The target was a bacterial Cupin 2 conserved barrel domain-containing protein.

Target sequence: MNKVFCLFIIFFSISCAKIEKDYILPEEVSPDVYKVLLENEDVKVLEVTFAPGQSDNMHDHGVMTFYAVKGGKLQATLTDGTVRENKAPDGFVGHRNTRTTHQMKNMSNDTVKVIIVEHKNIKPIKN

Starting nanobody sequence: QVQLVESGGGLVQPGGSLRLSCVDSRSIISSYRNNWYRQAPGKERELVAALYTDGRIYYADSVKGRFTISRDNAKNTVYLQMRDLKPEDTAVYYCNLRDPRTGKYLPWGQGTQVTVSS

Computed backbone of the complex, before any changes:
């Protein structure tokens, strides 16, 4: 009984391991835009810098909080080709609790700088 | 210990083709993200192509349309097919595997040299 119960616990423990999707990491595919400032088991902090007109590559985020050090007009392109624009003033704070997949472009005439905190232990909600 | 062995490099003229191979002795390539990197002298290592576990593929802009990443699970091998090679493709090419659960990379292999010159 205990060995059989331990085997079930082992399977349950494997299924309960932190299973992350295989994200396309922005700092890997756009290292000229994204720098890792800090990473531990709980968070990854990214410094994001877009020169005027600069684009990154399609990438994923999990649950994140972000702060616009220097705001601007950013265009997001989604995987289905949908294009959205967002304007953020300096000091803007945002949070997303869903998975994000997008490509970004700085539509401003000035540099845009954002700090992103990726929350590694919070599972994105669906929808 | 996991060992990754790259092969298939060599000297080739501009416009030529090479197919790089990366063999993994542990038979894990189907469960891991498969990557090709390159490093030219005096430059940092850069990601060239990635085959993600959900089937998505990334190529660096400098190689799109010329390079193709693929894998053969039965042979535990990841390939990089390189066509229309240019002098700027000259580098040591490395394969690597990344565990999507932990984000950790396996130890790097020795790489294979690709030299494109006339």
């Amino acid at each position: 009984m205990n060995k059989v119960f331990c085997l079930f616990i082992i399977f349950f423990s494997i299924s309960c391991a932190k299973i992350e999707k295989d994200y396309i990491l922005p700092e890997e595919v756009s290292p000229d835009v994204y720098k890792v400032l800090l990473e531990n088991e709980d968070v990854k902090v990214l410094e994001v810098t877009f020169a005027p007109g600069q684009s990154d590559n399609m990438h994923d985020h999990g649950v994140m909080t972000f702060y616009a050090v220097k705001g601007g007009k950013l265009q997001a392109t989604l995987t289905d080709g949908t294009v959205r624009e967002n304007k953020a003033p300096d000091g803007f704070v945002g949070h997303r609790n869903t998975r994000t997949t997008h490509q970004m472009k700085n539509m401003s005439n000035d540099t845009v700088k954002v700090i992103i905190v990726e929350h590694k232990n919070i599972k994105p909600i669906k929808n | 210990q996991v060992q990754l062995v790259e092969s298939g490099g060599g000297l080739v003229q501009p416009g030529g083709s090479l197919r790089l191979s990366c063999v993994d002795s542990r038979s894990i390539i189907s469960s891991y993200r498969n990557n090709w990197y390159r490093q030219a002298p005096g430059k940092e290592r850069e990601l060239v192509a990635a085959l993600y576990t959900d089937g998505r593929i990334y190529y660096a802009d400098s190689v799109k349309g010329r390079f193709t990443i693929s894998r053969d699970n039965a042979k535990n091998t990841v390939y990089l097919q390189m066509r229309d090679l240019k002098p700027e493709d000259t580098a040591v090419y490395y394969c690597n595997l990344r565990d999507p659960r932990t984000g950790k990379y396996l130890p790097w292999g020795q790489g294979t040299q690709v030299t494109v010159s006339s």

All structures and outcomes described here were predicted by a model, and none was measured experimentally.

## Mutant R101D

The CDR3 substitution R101D was predicted to be neutral, and the starting nanobody remained the working design. Binder Arg101 had only grazed target Lys18 and Glu20, and the aspartate made similarly faint contact with target Ile19. Such a peripheral position probably explained the tolerance of a charge reversal, although binder Arg56 lost its hydrogen bond to the backbone of target Asp22.

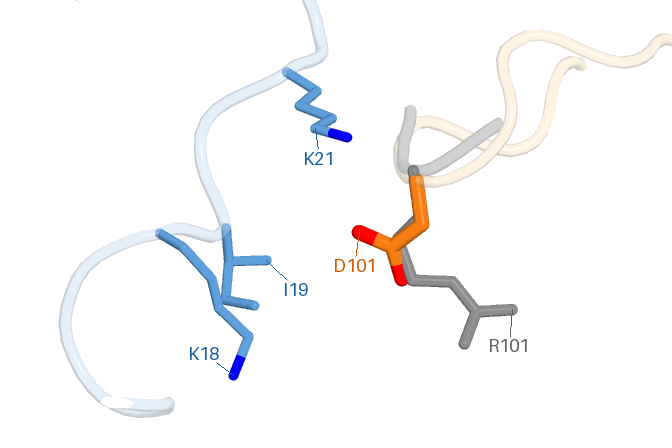
R101D, with the old side chain in gray, the new one in orange, and target Lys18, Ile19 and Lys21 in blue. Throughout, dashed lines are the polar contacts of just the one model drawn; a bond that most other predictions lack is treated as absent in the text.

## Mutant T53K/R101K

Combining T53K in CDR2 with R101K made the nanobody far less likely to bind, by the model. Binder Thr53 had rested against target Asp22, hydrogen-bonding to it through both backbone and side chain, whereas binder Arg101 made little contact. The mutant could not be placed reliably, so the two effects could not be separated.

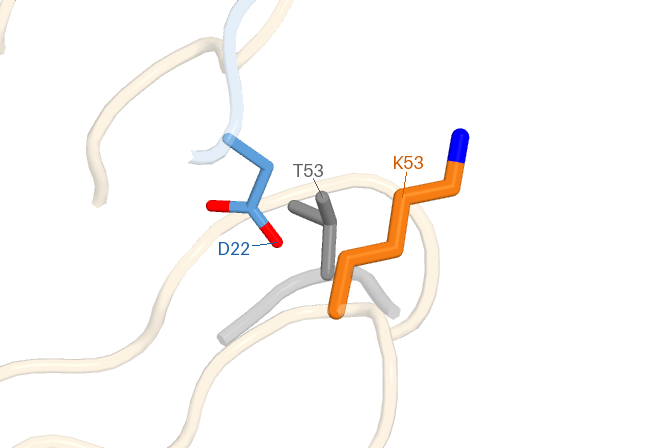
T53K beside target Asp22.

## Mutant Y52K

Y52K, in CDR2, was predicted to be strongly deleterious. Binder Tyr52 had lain against target Asp22 and Ile24, and no dependable binding mode emerged with lysine. A positive charge might seem suited to the nearby aspartate, but a flexible chain presumably could not replace the broad surface of the ring.

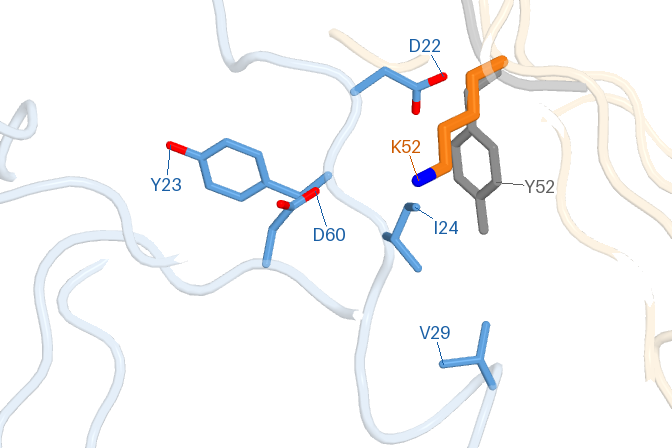
Y52K superimposed on the working design's pose, with target Asp22, Tyr23, Ile24, Val29 and Asp60.

## Mutant Y52H/R101H

With Y52H and R101H together, the nanobody underperformed severely in silico. Its position on the target became uncertain. Histidine, smaller and more polar than tyrosine, may have covered target Asp22 and Ile24 poorly, though neither substitution was examined alone.

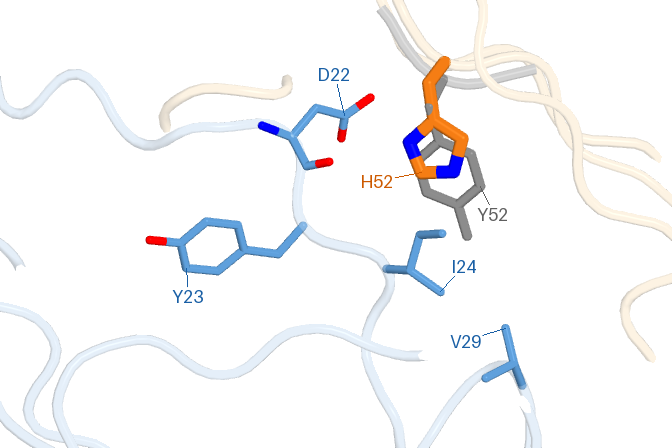
Y52H overlaid on the working design's pose, near target Asp22, Tyr23, Ile24 and Val29.

## Mutant R33Q

The modelled interaction was essentially unchanged by R33Q in CDR1, which was not retained. Binder Arg33 had formed a salt bridge with target Glu28, whereas glutamine merely brushed target Asp22, Tyr23 and Glu28. Meanwhile, binder Arg98 gained packing against target Leu25. Either the salt bridge contributed little or this new contact offset its loss.

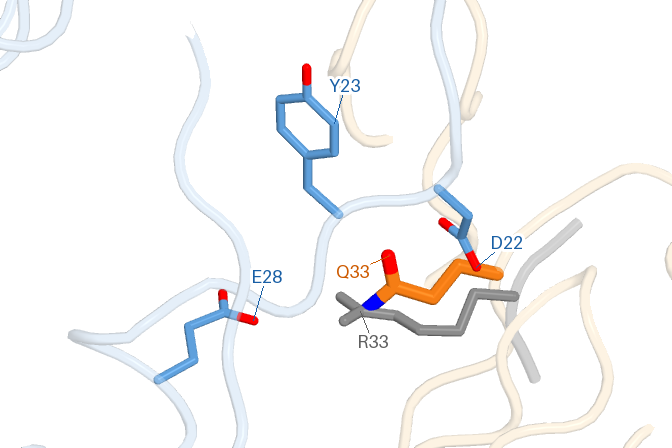
R33Q with target Asp22, Tyr23 and Glu28.

## Mutant T53K

On its own, T53K weakened the modelled interaction. Lysine kept the backbone hydrogen bond to target Asp22 and added a salt bridge to target Glu20, while binder Pro100 gained a main-chain hydrogen bond with target Lys21. These additions apparently did not repay the loss of threonine's side-chain hydrogen bond and packing on Asp22. The penalty was smaller than for T53K/R101K, suggesting that R101K had contributed in that combination.

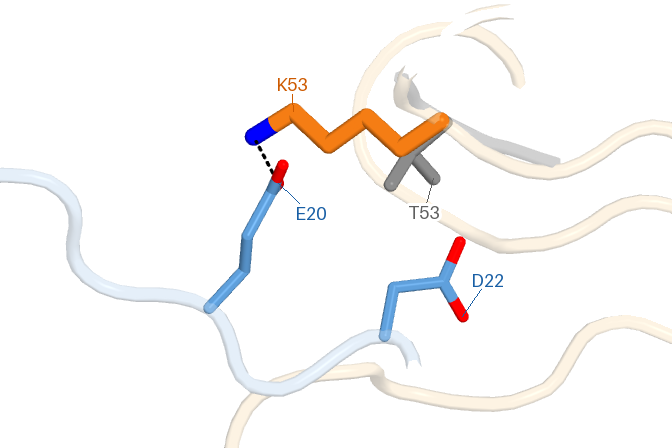
T53K with target Glu20 and Asp22.

## Mutant R56T

By the model, R56T in CDR2 left the nanobody much less likely to bind. Binder Arg56 had engaged three target residues, hydrogen-bonding to the Asp22 backbone, lying along Ile24 and forming a salt bridge with Asp60. Threonine yielded no reliable complex. It was probably too short to span these partners, a cost that seemed to outweigh any relief of repulsion from nearby target Arg99.

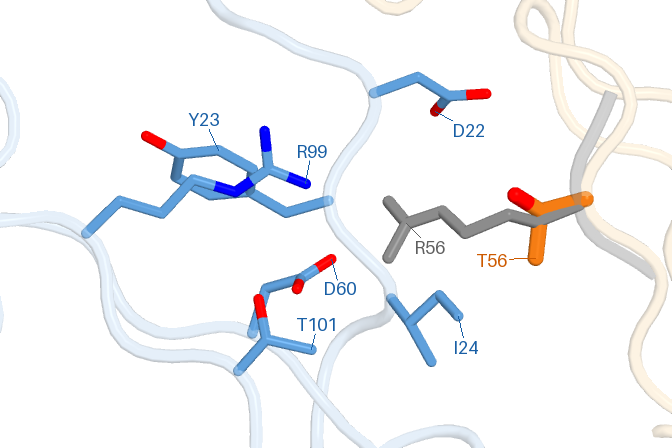
R56T placed on the working design's pose, among target residues including Asp22, Ile24, Asp60 and Arg99.

## Mutant R33K/Y105H

The pairing of R33K with Y105H in CDR3 was predicted to be highly deleterious. Both original residues had engaged target Glu28, Arg33 by a salt bridge and Tyr105 by a hydrogen bond, and the mutant had no well-defined orientation. The tolerance of R33Q cast suspicion on Y105H, but did not establish its responsibility.

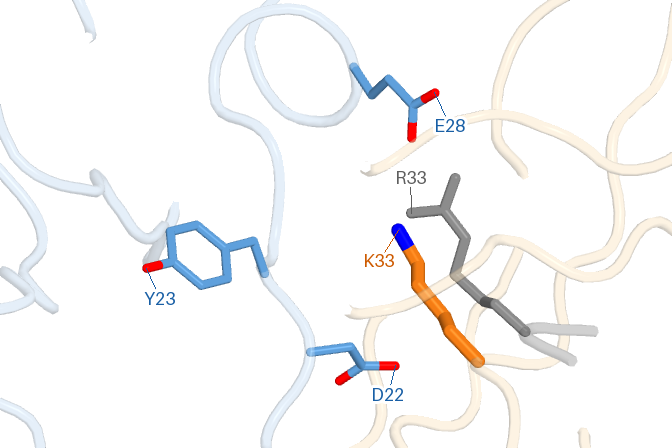
R33K near target Asp22, Tyr23 and Glu28.

## Mutant Y58F

The CDR2 substitution Y58F was predicted to be beneficial and entered the working design. Binder Tyr58 had packed against target Val29, and phenylalanine kept that contact while adding one with target Asn57. Removing the hydroxyl may have let the ring settle more closely, without the cost of partly burying a polar group.

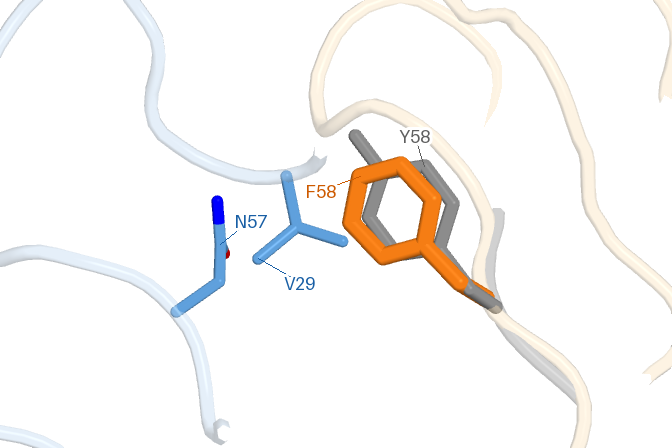
Y58F with target Val29 and Asn57.

## Mutant L106G

Introduced into CDR3 of the new working design, L106G made no appreciable difference in silico and was set aside. Neither leucine nor glycine contacted the target consistently, in keeping with a position outside the interface.

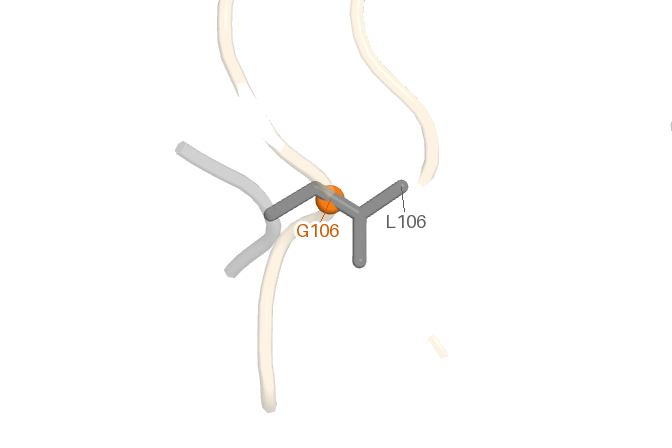
L106G, with no target residue near enough to be drawn.

## Mutant Y52F/Y105L

When Y52F and Y105L were combined, the modelled interaction became far weaker. In the working design, binder Tyr52 had covered target Asp22, Tyr23 and Ile24, and binder Tyr105 had hydrogen-bonded to target Glu28. The mutant lacked both hydroxyls and one ring, but without a trustworthy complex it was unclear which loss mattered.

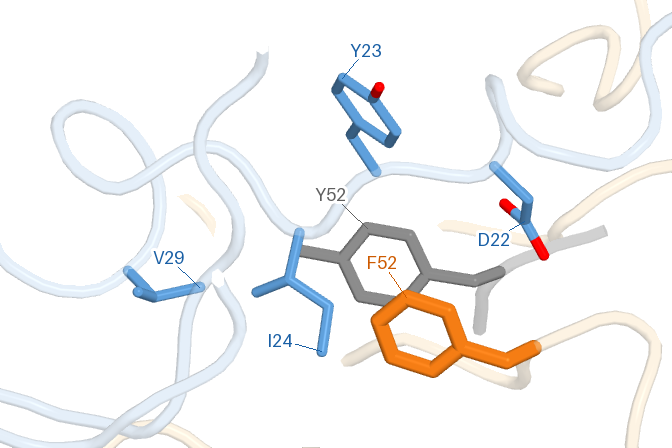
Y52F among target Asp22, Tyr23, Ile24 and Val29.

## Mutant R33S/L106S

The mutant carrying R33S and L106S outperformed the working design in silico, and both substitutions were carried forward alongside Y58F. Binder Ser33 gave up the salt bridge to target Glu28 and only skimmed target Asp22, while binder Ser106, like the leucine, made no persistent contact. As with R33Q, binder Arg98 gained packing on target Leu25, perhaps because a smaller residue at 33 left it room. Since R33Q had been neutral, that contact alone did not explain the gain, and neither serine could be credited individually.

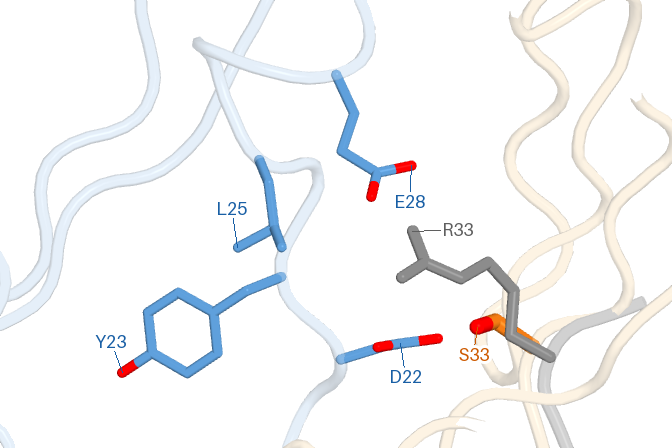
R33S with target Asp22, Tyr23, Leu25 and Glu28.

## Mutant D54S/F58Y

D54S in CDR2, together with the reversion F58Y, was predicted to be severely deleterious. Binder Asp54 had scarcely reached target Asp22, whereas binder Phe58 had rested on target Val29 and Asn57. The mutant could not be positioned with confidence. The result agreed with the earlier preference for phenylalanine, although D54S may have added to the loss.

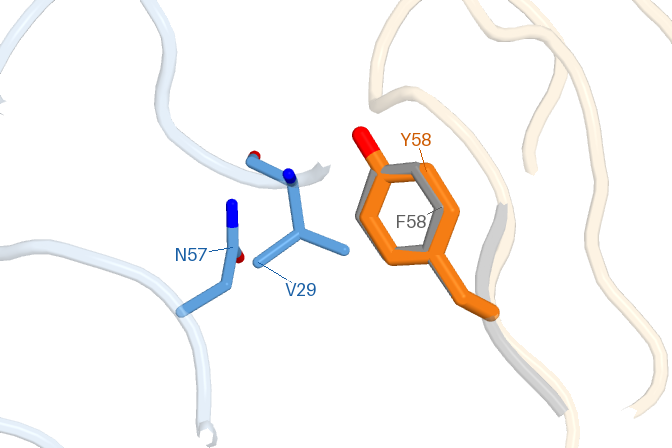
F58Y superimposed on the working design's pose, beside target Val29 and Asn57.

## Mutant T53S/R56I

Together, T53S and R56I greatly weakened the modelled interaction. Binder Ser53 preserved both hydrogen bonds to target Asp22 but lost threonine's packing, and binder Ile56 kept none of arginine's contacts. Elsewhere, binder Tyr37 came to lie against target Glu28, while binder Arg98 lost the salt bridge it had made with Asp22 in the working design. The outcome echoed R56T, though the missing methyl group at 53 could also have mattered.

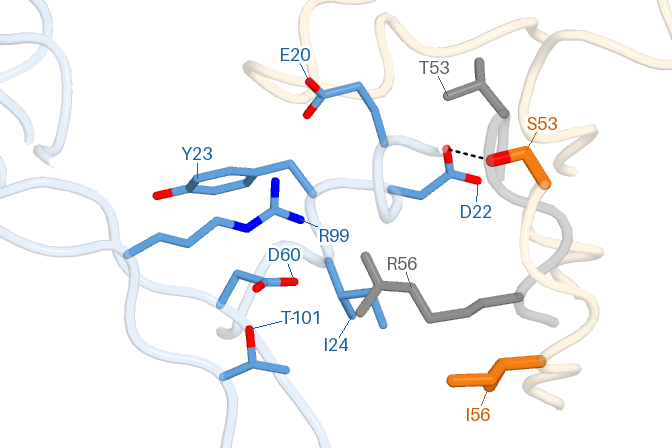
T53S and R56I amid target residues including Asp22, Ile24, Asp60 and Arg99.

## Mutant Y52Q/Y105R

With Y52Q and Y105R, the nanobody underperformed by a wide margin in silico. Binder Gln52 hydrogen-bonded to target Asp22 and the Tyr23 backbone, and still packed on Asp22 and Ile24, but no longer on Tyr23. Binder Arg105 exchanged tyrosine's hydrogen bond and packing with target Glu28 for a salt bridge, and binder Tyr37 gained packing on that glutamate. Binder Asp54 formed a backbone hydrogen bond to target Asp22, bringing two negative charges close, and binder Arg98 again lost its salt bridge. The added polar contacts seemingly could not compensate for the lost rings and the altered charges around Asp22.

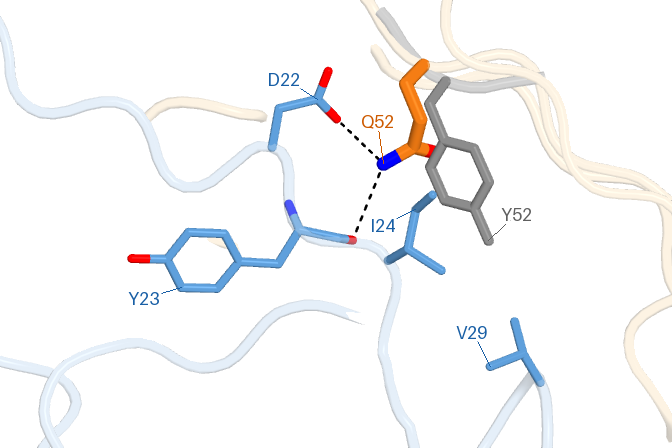
Y52Q with target Asp22, Tyr23, Ile24 and Val29.

## The resulting design

The best design overall carried R33S, Y58F and L106S and was, by the model, far more likely to bind than the starting nanobody, with a confidently predicted interface.

Final sequence: QVQLVESGGGLVQPGGSLRLSCVDSRSIISSYSNNWYRQAPGKERELVAALYTDGRIFYADSVKGRFTISRDNAKNTVYLQMRDLKPEDTAVYYCNLRDPRTGKYSPWGQGTQVTVSS

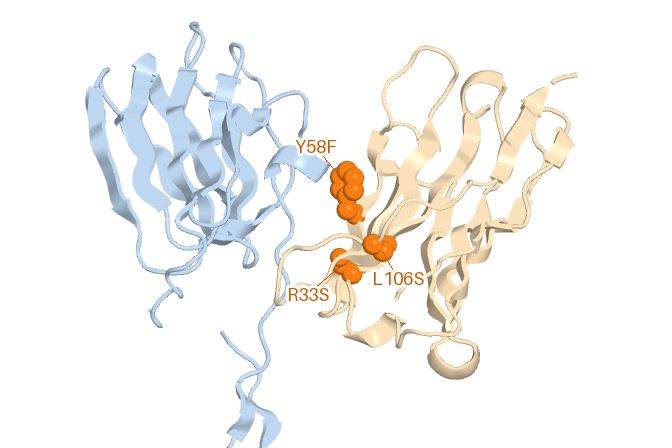
The final complex, with the target in pale blue, the binder in pale orange, and the R33S, Y58F and L106S side chains as orange spheres.

The predictions favored a binder that enclosed the target segment from Asp22 to Leu25, chiefly through CDR2. On the binder, this meant a tyrosine at 52 for broad packing, a threonine at 53 to hydrogen-bond and pack against target Asp22, and a long, cationic arginine at 56 to cross target Ile24 and reach Asp60. Phenylalanine was preferred to tyrosine at 58, against target Val29 and Asn57.

In CDR3, binder Arg98 paired with target Asp22 and leaned on Leu25, supported by binder Pro100 against Asp22. Target Glu28 was held by binder Tyr105 and the framework residues Tyr37 and Leu47, and did not appear to need a salt bridge. Binder position 33 accepted smaller, uncharged polar residues, and 106 accepted small ones. Binder Arg101 ultimately packed on target Glu20, although its position had earlier tolerated aspartate.

The predictions disfavored lysine at binder position 52 or 53, and every mutant that replaced Tyr52, Arg56 or Tyr105, although the last was never changed alone. Around these acidic target residues, they favored preserving close packing over trading it for new salt bridges.